# Mutating a minibinder against malate dehydrogenase

Target, malate dehydrogenase from Nitrobacteraceae (possibly one domain): MSLSSPDNAVDQIVALCRRFPLFAERLRSRQQHRAPFEIKDEYDVQDLLHAILKLHFDDVRPEEHTPSYAGSSSRVDFHLPKERVVVEAKMTRASLGQKEVANQLIIDANRYRTVPGVETLICLVYDPEKRCQNPTALERDVEASGAQLCVKAVVCPQGL

Starting binder: MTEEEKRELRETLKDIIEIMKEIMRELGLDTEQDRKNLASAVAALIKLFLRMIKRAEEEEEEQ

A model of the two together, with the target as the first chain:
């Protein structure tokens, strides 16, 4: 059964991810008399996303360790257990472009397929320099990798 | 802490709060629970701002 609801948590998180560049720009363009706050790496992306998620969701668990199918643990960026969602955030840079990001996220999707209590993986790819030449293809490749796990991928910004 | 450092911290905290309020407005979050969530969200964002301030100070020293 395929249902799309604007009220469900997955749609809400995807919408927040699409707006991430707007939120990042507000940090950058704060009062001109002071040093700009720039998002420079994926840790900055994670911290801003954490704050945004806490505005709407009660139980957001950053950097949670999950068991892997090979007996070692992996650290997720965020786990929302009530919503049965995991969120991963990446930021492109000169040494980490579209192909490398897609490969990392496909590996993540394979790992989360076996984690109990996770139904959806949401991937945010923050691409402020527009290093992804075909962001829609990145989204589709990552989304196709989930098999029984629902995977949503948001490469942003797109267009302008 | 010097008076200048206290003033800079207070202005940074004001910036954090105003940014989060703007985000709340864009998301349509204006209930009493949403206002309680603001404090938790601000606390989470302070970590980011402290790192950005430290990074900016290091860049000035390198110049």
């Amino acid at each position: 059964m395929s249902l799309s609801s604007p009220d469900n948590a997955v749609d809400q998180i995807v919408a927040l991810c699409r707006r991430f560049p707007l939120f990042a720009e507000r940090l950058r363009s704060r009062q001109q008399h002071r040093a700009p706050f720039e998002i420079k790496d994926e840790y900055d992306v994670q911290d801003l996303l954490h704050a945004i998620l806490k505005l709407h969701f009660d139980d957001v668990r950053p950097e949670e360790h999950t068991p892997s199918y090979a007996g070692s643990s992996s650290r997720v960026d965020f786990h929302l257990p009530k919503e049965r969602v995991v969120v991963e955030a990446k930021m492109t840079r000169a040494s980490l472009g579209q192909k490398e990001v897609a490969n990392q996220l496909i590996i993540d999707a394979n790992r989360y397929r076996t984690v109990p209590g996770v139904e959806t993986l949401i991937c945010l790819v923050y691409d402020p320099e527009k290093r992804c030449q075909n962001p829609t293809a990145l989204e589709r490749d990552v989304e196709a990798s989930g098999a029984q796990l629902c995977v949503k991928a948001v490469v942003c910004p797109q267009g302008l | 802490m010097t008076e200048e450092e206290k003033r800079e911290l207070r202005e940074t905290l004001k910036d954090i709060i105003e940014i989060m309020k703007e985000i709340m407005r864009e998301l349509g979050l204006d209930t009493e629970q949403d206002r309680k969530n603001l404090a938790s969200a601000v606390a989470a964002l302070i970590k980011l701002f402290l790192r950005m301030i430290k990074r900016a100070e290091e860049e000035e020293e390198e110049q």

The largely helical target site has a hydrophobic middle, including Phe23, Leu27, Phe37, Ala51 and Leu55, bordered by charged residues such as Arg26, Lys40, Asp44 and Asp47. The 63-residue binder covers it with two helices joined by a loop. All structures and effects here come from computation, not from experiment.

Each design mutates the reference, the best binder so far. Residues belong to the binder unless marked as the target's.

## Arginine 55 to tyrosine

Problem: What does an aromatic ring do at this second-helix position?

Solution: The predicted effect is negative. Arg55 forms a salt bridge with target Asp44 and a hydrogen bond to the backbone of target Glu38. The mutant cannot be placed reliably, but tyrosine's lack of charge is a plausible cause.

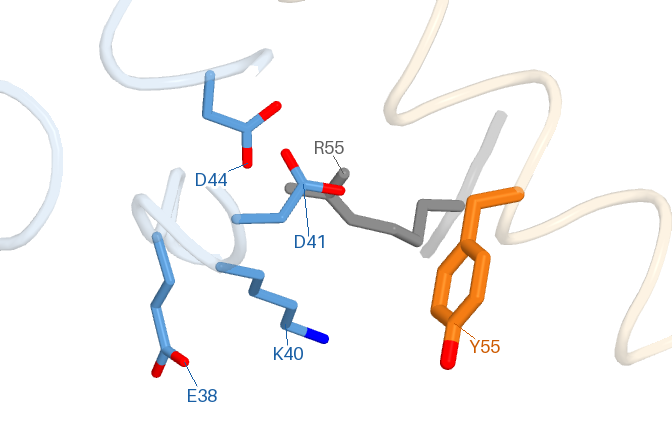
Arginine 55 to tyrosine on the earlier pose, with the old side chain gray, the new orange, and target Glu38, Lys40, Asp41 and Asp44 blue. In every panel, a dashed line is a polar contact in that particular model; only those that persist from model to model count as bonds in the text.

## Isoleucine 23 to threonine

Problem: How does a smaller, more polar residue fare in the first helix?

Solution: Predicted binding is much stronger, and this design becomes the reference. Ile23 rests against target Phe23 and Leu55, whereas Thr23 meets target Arg19. The binder shifts, losing some contacts but bringing Leu9 against target Phe37 and Ile16 against target Phe23. The smaller side chain may permit a better overall fit.

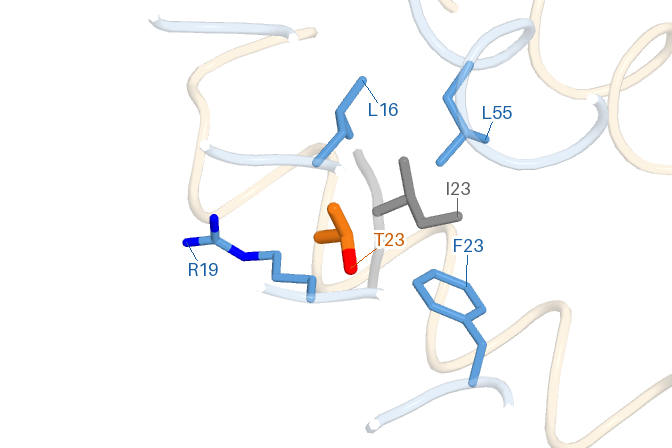
Isoleucine 23 to threonine on the new pose, with target Leu16, Arg19, Phe23 and Leu55.

## Leucine 27 to glutamate

Problem: What follows from a negative charge at the first helix's end?

Solution: It is predicted to be very harmful. Leu27 lies against target Ala15, Leu16 and Arg19. Glu27 gains a salt bridge to target Arg19 and a hydrogen bond to target His56, but these apparently cannot replace the nonpolar packing lost here and at Leu9 and Ile16.

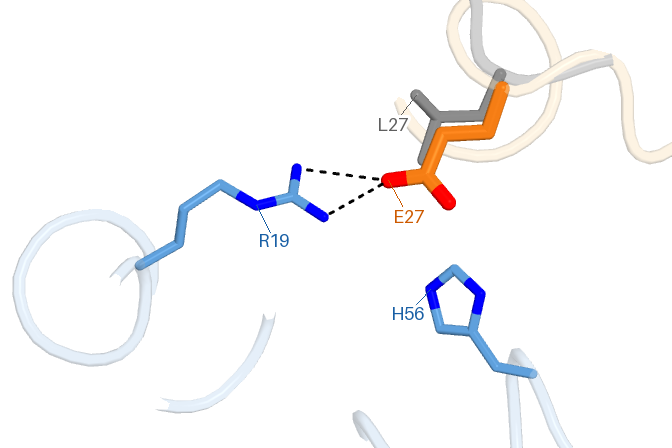
Leucine 27 to glutamate on the new pose, with target Arg19 and His56.

## Glutamate 8 to tyrosine, leucine 27 to glutamine, arginine 55 to tyrosine

Problem: How do two rings and an amide, spread over both helices, perform?

Solution: Predicted binding is much weaker. Tyr8 reaches target Arg34 and Ala35, Gln27 exchanges leucine's packing for target His56, and Tyr55 only grazes target Asp44. The lost packing and salt bridge may both contribute.

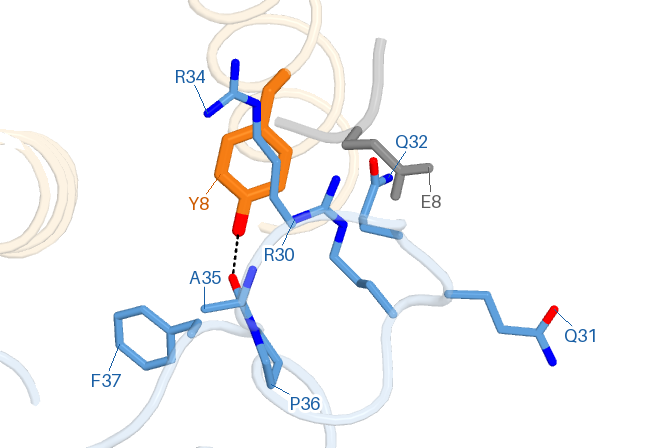
Glutamate 8 to tyrosine, near target Gln31, Arg34 and Ala35.

## Glutamate 59 to aspartate

Problem: Does the length of this acid, late in the second helix, matter?

Solution: Shortening it is predicted to be harmless, and the reference stays. Glu59 pairs with target Lys40, which Asp59 scarcely reaches, suggesting that this peripheral salt bridge contributes little.

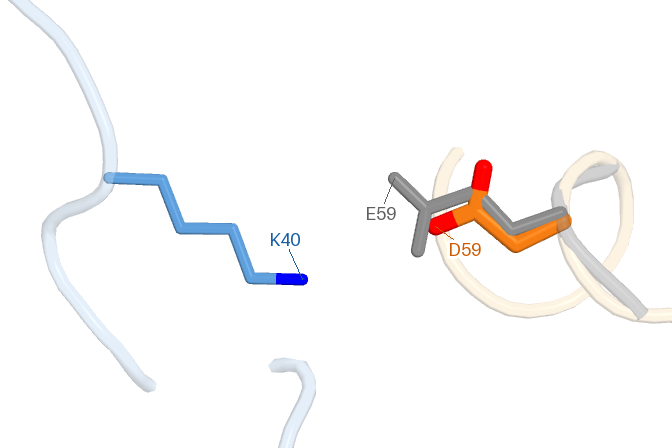
Glutamate 59 to aspartate, beside target Lys40.

## Threonine 12 to asparagine, methionine 20 to leucine, aspartate 34 to serine

Problem: What happens when the first helix and loop change together?

Solution: Predicted binding is weaker. Asn12 settles against target Phe37, Leu20 trades target Ala51 and Leu55 for Ile52, and Ser34 loses aspartate's hydrogen bond to target His56. No single mutation can be blamed.

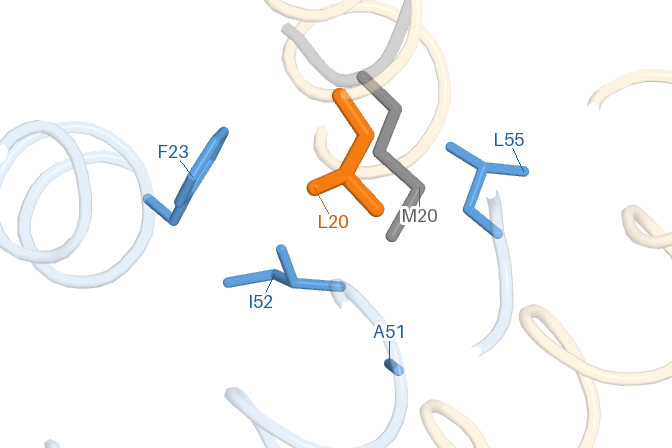
Methionine 20 to leucine, among target Phe23, Ala51, Ile52 and Leu55.

## Glutamate 26 to glutamine, alanine 41 to glutamate, alanine 56 to serine

Problem: What if the first helix loses a charge and two second-helix alanines grow?

Solution: The predicted effect is strongly negative, and no dependable pose emerges. In the reference, Glu26 pairs with target Arg19, Ala56 touches target Pro36, and Ala41 sits against target Lys54 and Leu55. Glutamate may crowd that last spot, though it is not tested alone.

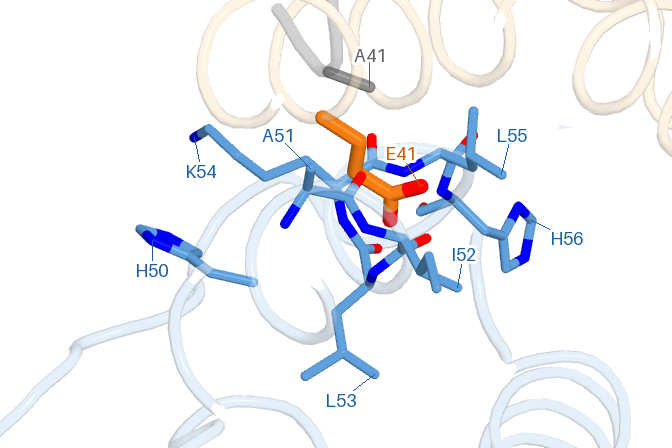
Alanine 41 to glutamate on the earlier pose, facing target Ala51, Lys54 and Leu55.

## Leucine 27 to glutamate, arginine 51 to lysine, methionine 52 to valine

Problem: How does Glu27 fare alongside two smaller second-helix residues?

Solution: The combination is predicted to be very harmful. Lys51 keeps arginine's salt bridges to target Asp44 and Asp47, while Val52 retains target Phe37 but loses target Asp44. Glu27 again swaps packing for polar contacts and could explain the decline by itself.

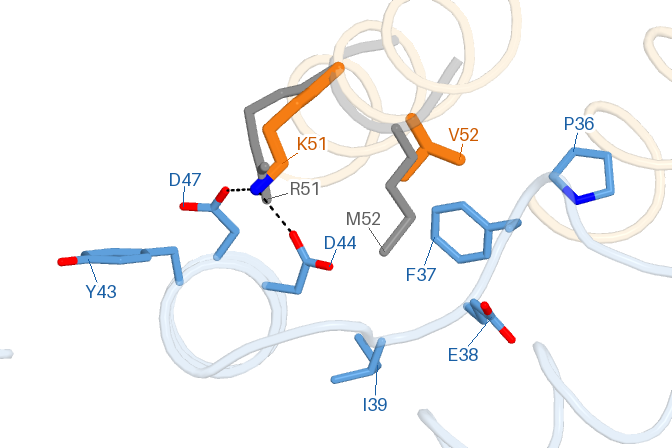
Methionine 52 to valine and arginine 51 to lysine, with target Phe37, Asp44 and Asp47.

## Aspartate 34 to arginine

Problem: What does reversing a loop charge do?

Solution: It weakens predicted binding. Asp34 hydrogen-bonds to target His56, whereas Arg34 forms a salt bridge with target Asp58. Asn37 also loses its bond to the backbone of target His56, so the new pairing may cost more than it supplies.

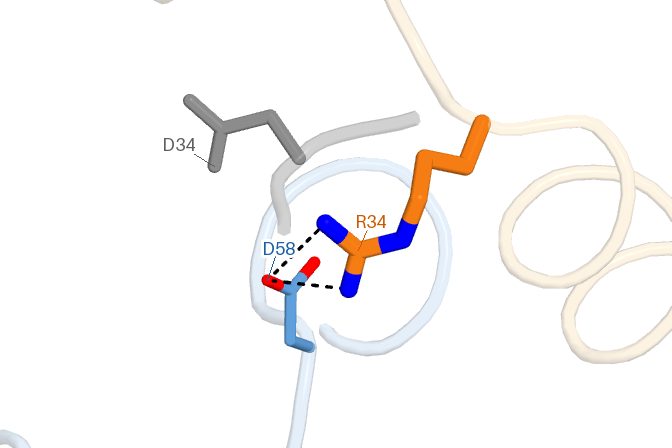
Aspartate 34 to arginine on the new pose, with target Asp58.

## Methionine 52 to histidine

Problem: How does a polar ring compare with this flexible second-helix side chain?

Solution: Predicted binding is far weaker. Met52 touches target Phe37 and Asp44, and His52 keeps only the former. Leu9 and Ile16 also lose contacts with the target's phenylalanines, suggesting that the rigid ring disturbs the wider fit.

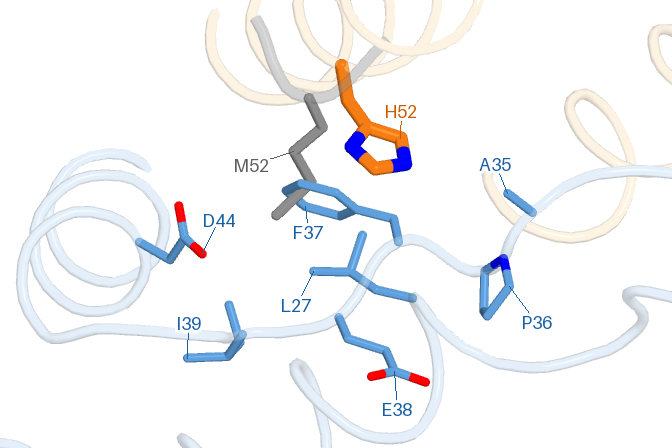
Methionine 52 to histidine, near target Phe37, Glu38, Ile39 and Asp44.

## Asparagine 37 to aspartate, leucine 48 to alanine, methionine 52 to leucine

Problem: What comes of three mutations along the second helix?

Solution: Their predicted effect is strongly negative, and the new contacts are uncertain. In the reference, Asn37 meets target Leu55 and His56, Leu48 covers target Asp47 and Leu48, and Met52 touches target Phe37. Alanine may leave a cavity, but its share is unknown.

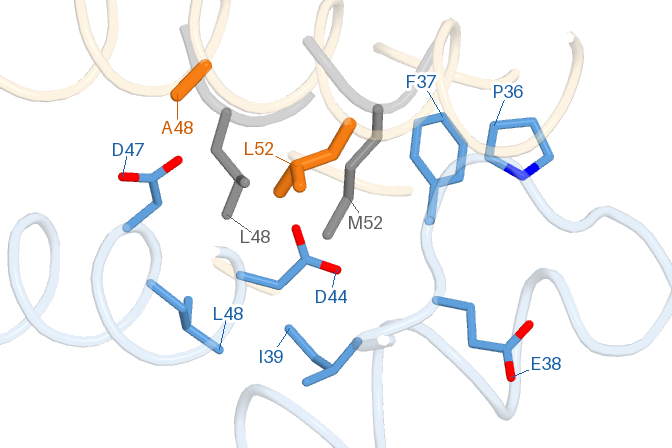
Methionine 52 to leucine and leucine 48 to alanine on the earlier pose, with target Phe37, Asp47 and Leu48.

## Asparagine 37 to alanine, leucine 38 to lysine, isoleucine 53 to valine

Problem: What if two second-helix side chains shrink and another gains a charge?

Solution: This is predicted to be very harmful. Ala37 cannot make asparagine's hydrogen bond to the backbone of target His56, Lys38 finds no lasting partner, and Val53 still touches target Phe37. The missing bond is one possible cause.

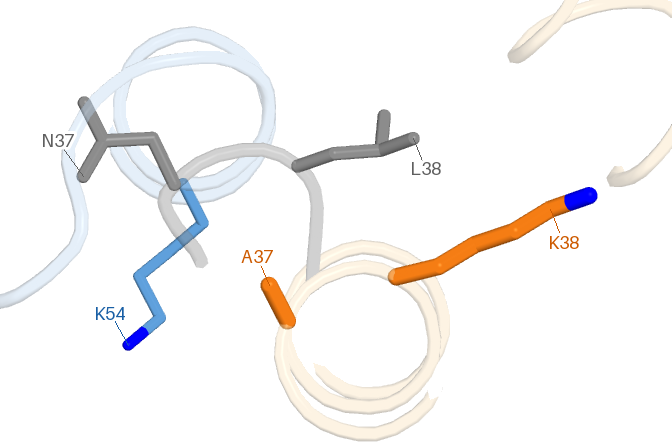
Asparagine 37 to alanine and leucine 38 to lysine on the new pose, with target Lys54.

## Methionine 20 to isoleucine, threonine 23 to tyrosine, arginine 55 to tyrosine

Problem: How do a branched residue and two rings fare on the helices?

Solution: Predicted binding is much weaker, with no trustworthy placement. The mutations replace Met20 against target Phe23, Thr23 against target Arg19, and Arg55 opposite target Asp44. Tyr55 is already unfavorable alone, and bulk at position 23 may add to the cost.

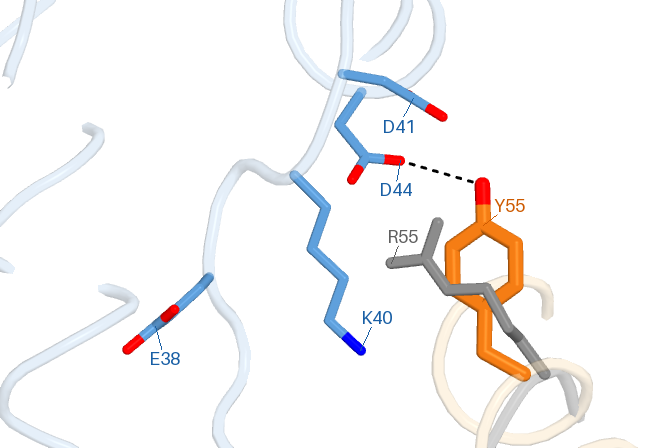
Arginine 55 to tyrosine, with target Glu38, Lys40, Asp41 and Asp44.

## Glutamate 26 to tryptophan

Problem: What does a large ring do late in the first helix?

Solution: The predicted effect is strongly negative. Trp26 lies against target Ala15 and Arg19, giving up glutamate's salt bridge to the latter. Leu27 loses both of these partners, so the ring may be displacing a useful neighbor.

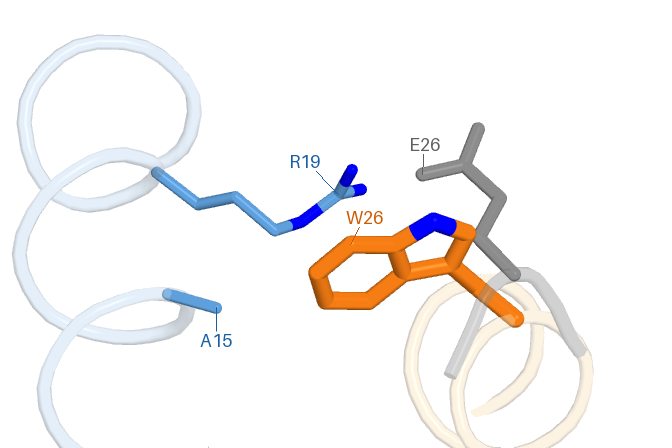
Glutamate 26 to tryptophan, beside target Ala15 and Arg19.

## Threonine 12 to asparagine, methionine 20 to leucine, leucine 27 to glutamate

Problem: How do these first-helix mutations behave together?

Solution: Predicted binding is weaker. Asn12 hydrogen-bonds to target Arg30, Leu20 keeps only target Leu55, and Glu27 again pairs with target Arg19 in place of leucine's packing. The decline is smaller than with Glu27 alone, so its companions may partly compensate.

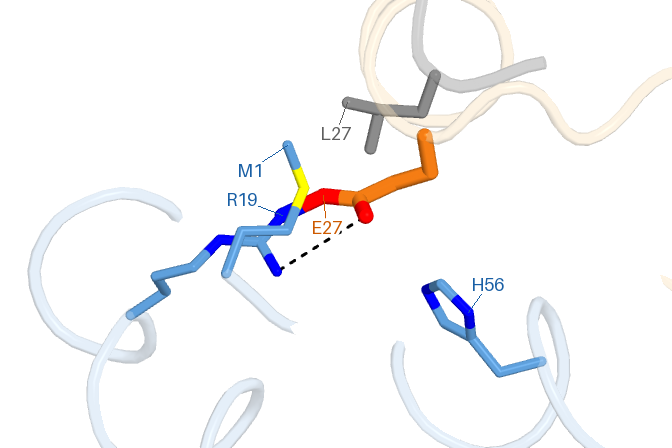
Leucine 27 to glutamate on the new pose, with target Met1, Arg19 and His56.

## Isoleucine 19 to threonine, threonine 31 to leucine, glutamate 32 to leucine

Problem: What results from a first-helix hydroxyl and two loop leucines?

Solution: They are predicted to be helpful, and all three enter the reference. Thr19 keeps isoleucine's contact with target Phe23, adds target Leu22 and hydrogen-bonds to target Arg26. Glu32 has no stable partner, whereas Leu32 lies along target Leu55 through Asp58 and forms a backbone hydrogen bond with target Leu55. Leu31 makes little contact. The gain may come from the helix, the loop or both.

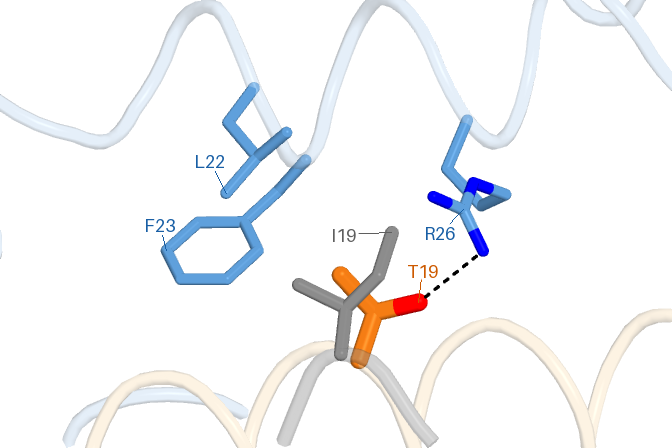
Isoleucine 19 to threonine, with target Leu22, Phe23 and Arg26.

## Threonine 19 to isoleucine, methionine 20 to leucine, leucine 29 to phenylalanine

Problem: What if position 19 reverts while its neighbor and the loop change?

Solution: The predicted effect is neutral, so the reference stays. Ile19 loses the hydrogen bond but touches target Arg26, Leu27 and Arg30. Leu20 moves toward target Leu27 and Leu48, and Phe29 adds target Ser5 to leucine's partners. Gains and losses may cancel.

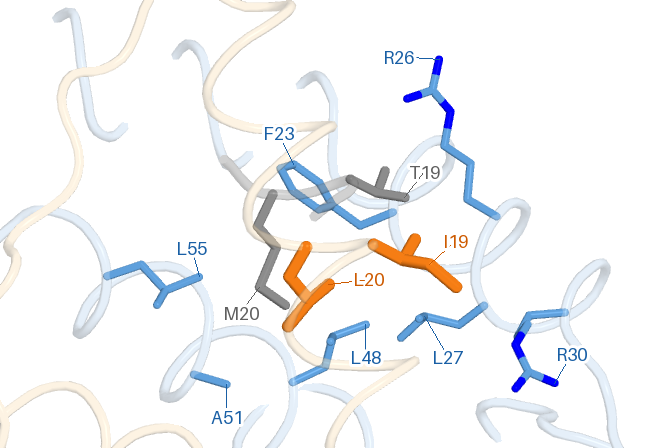
Methionine 20 to leucine and threonine 19 to isoleucine, near target Phe23, Arg26, Leu27 and Leu48.

## The resulting binder and its interface

The best design carries isoleucine 19 to threonine, isoleucine 23 to threonine, threonine 31 to leucine and glutamate 32 to leucine. Its modelled interface is confident, and its predicted binding is much stronger than the starting binder's.

Final binder: MTEEEKRELRETLKDIIETMKETMRELGLDLLQDRKNLASAVAALIKLFLRMIKRAEEEEEEQ

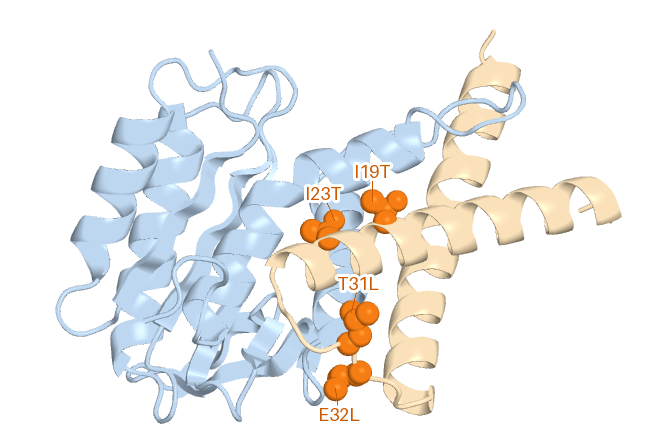
The final complex, with the target pale blue, the binder pale orange and mutated side chains as orange spheres.

On the first helix, the predictions favor small threonine at 23, the only gain traced to one mutation, and nonpolar leucine at 27. Ile16, Met20 and Met24 cover the hydrophobic patch around target Phe23 and Leu55. Thr19 and the loop leucines are favored as a group, with Leu32 extending the interface.

On the second helix, they favor Met52 against target Phe37 and positively charged Arg55 opposite target Asp44. Combined mutations suggest, less firmly, keeping hydrogen-bonding Asn37, small Ala41 and hydrophobic Leu48. Arg51 pairs with the target's acidic patch, and position 59 accepts either acid.

The predictions argue against glutamate at 27, arginine at 34, and the rings tried at 26, 52 and 55. At this site, they discourage adding a salt bridge at the expense of existing packing or hydrogen bonds.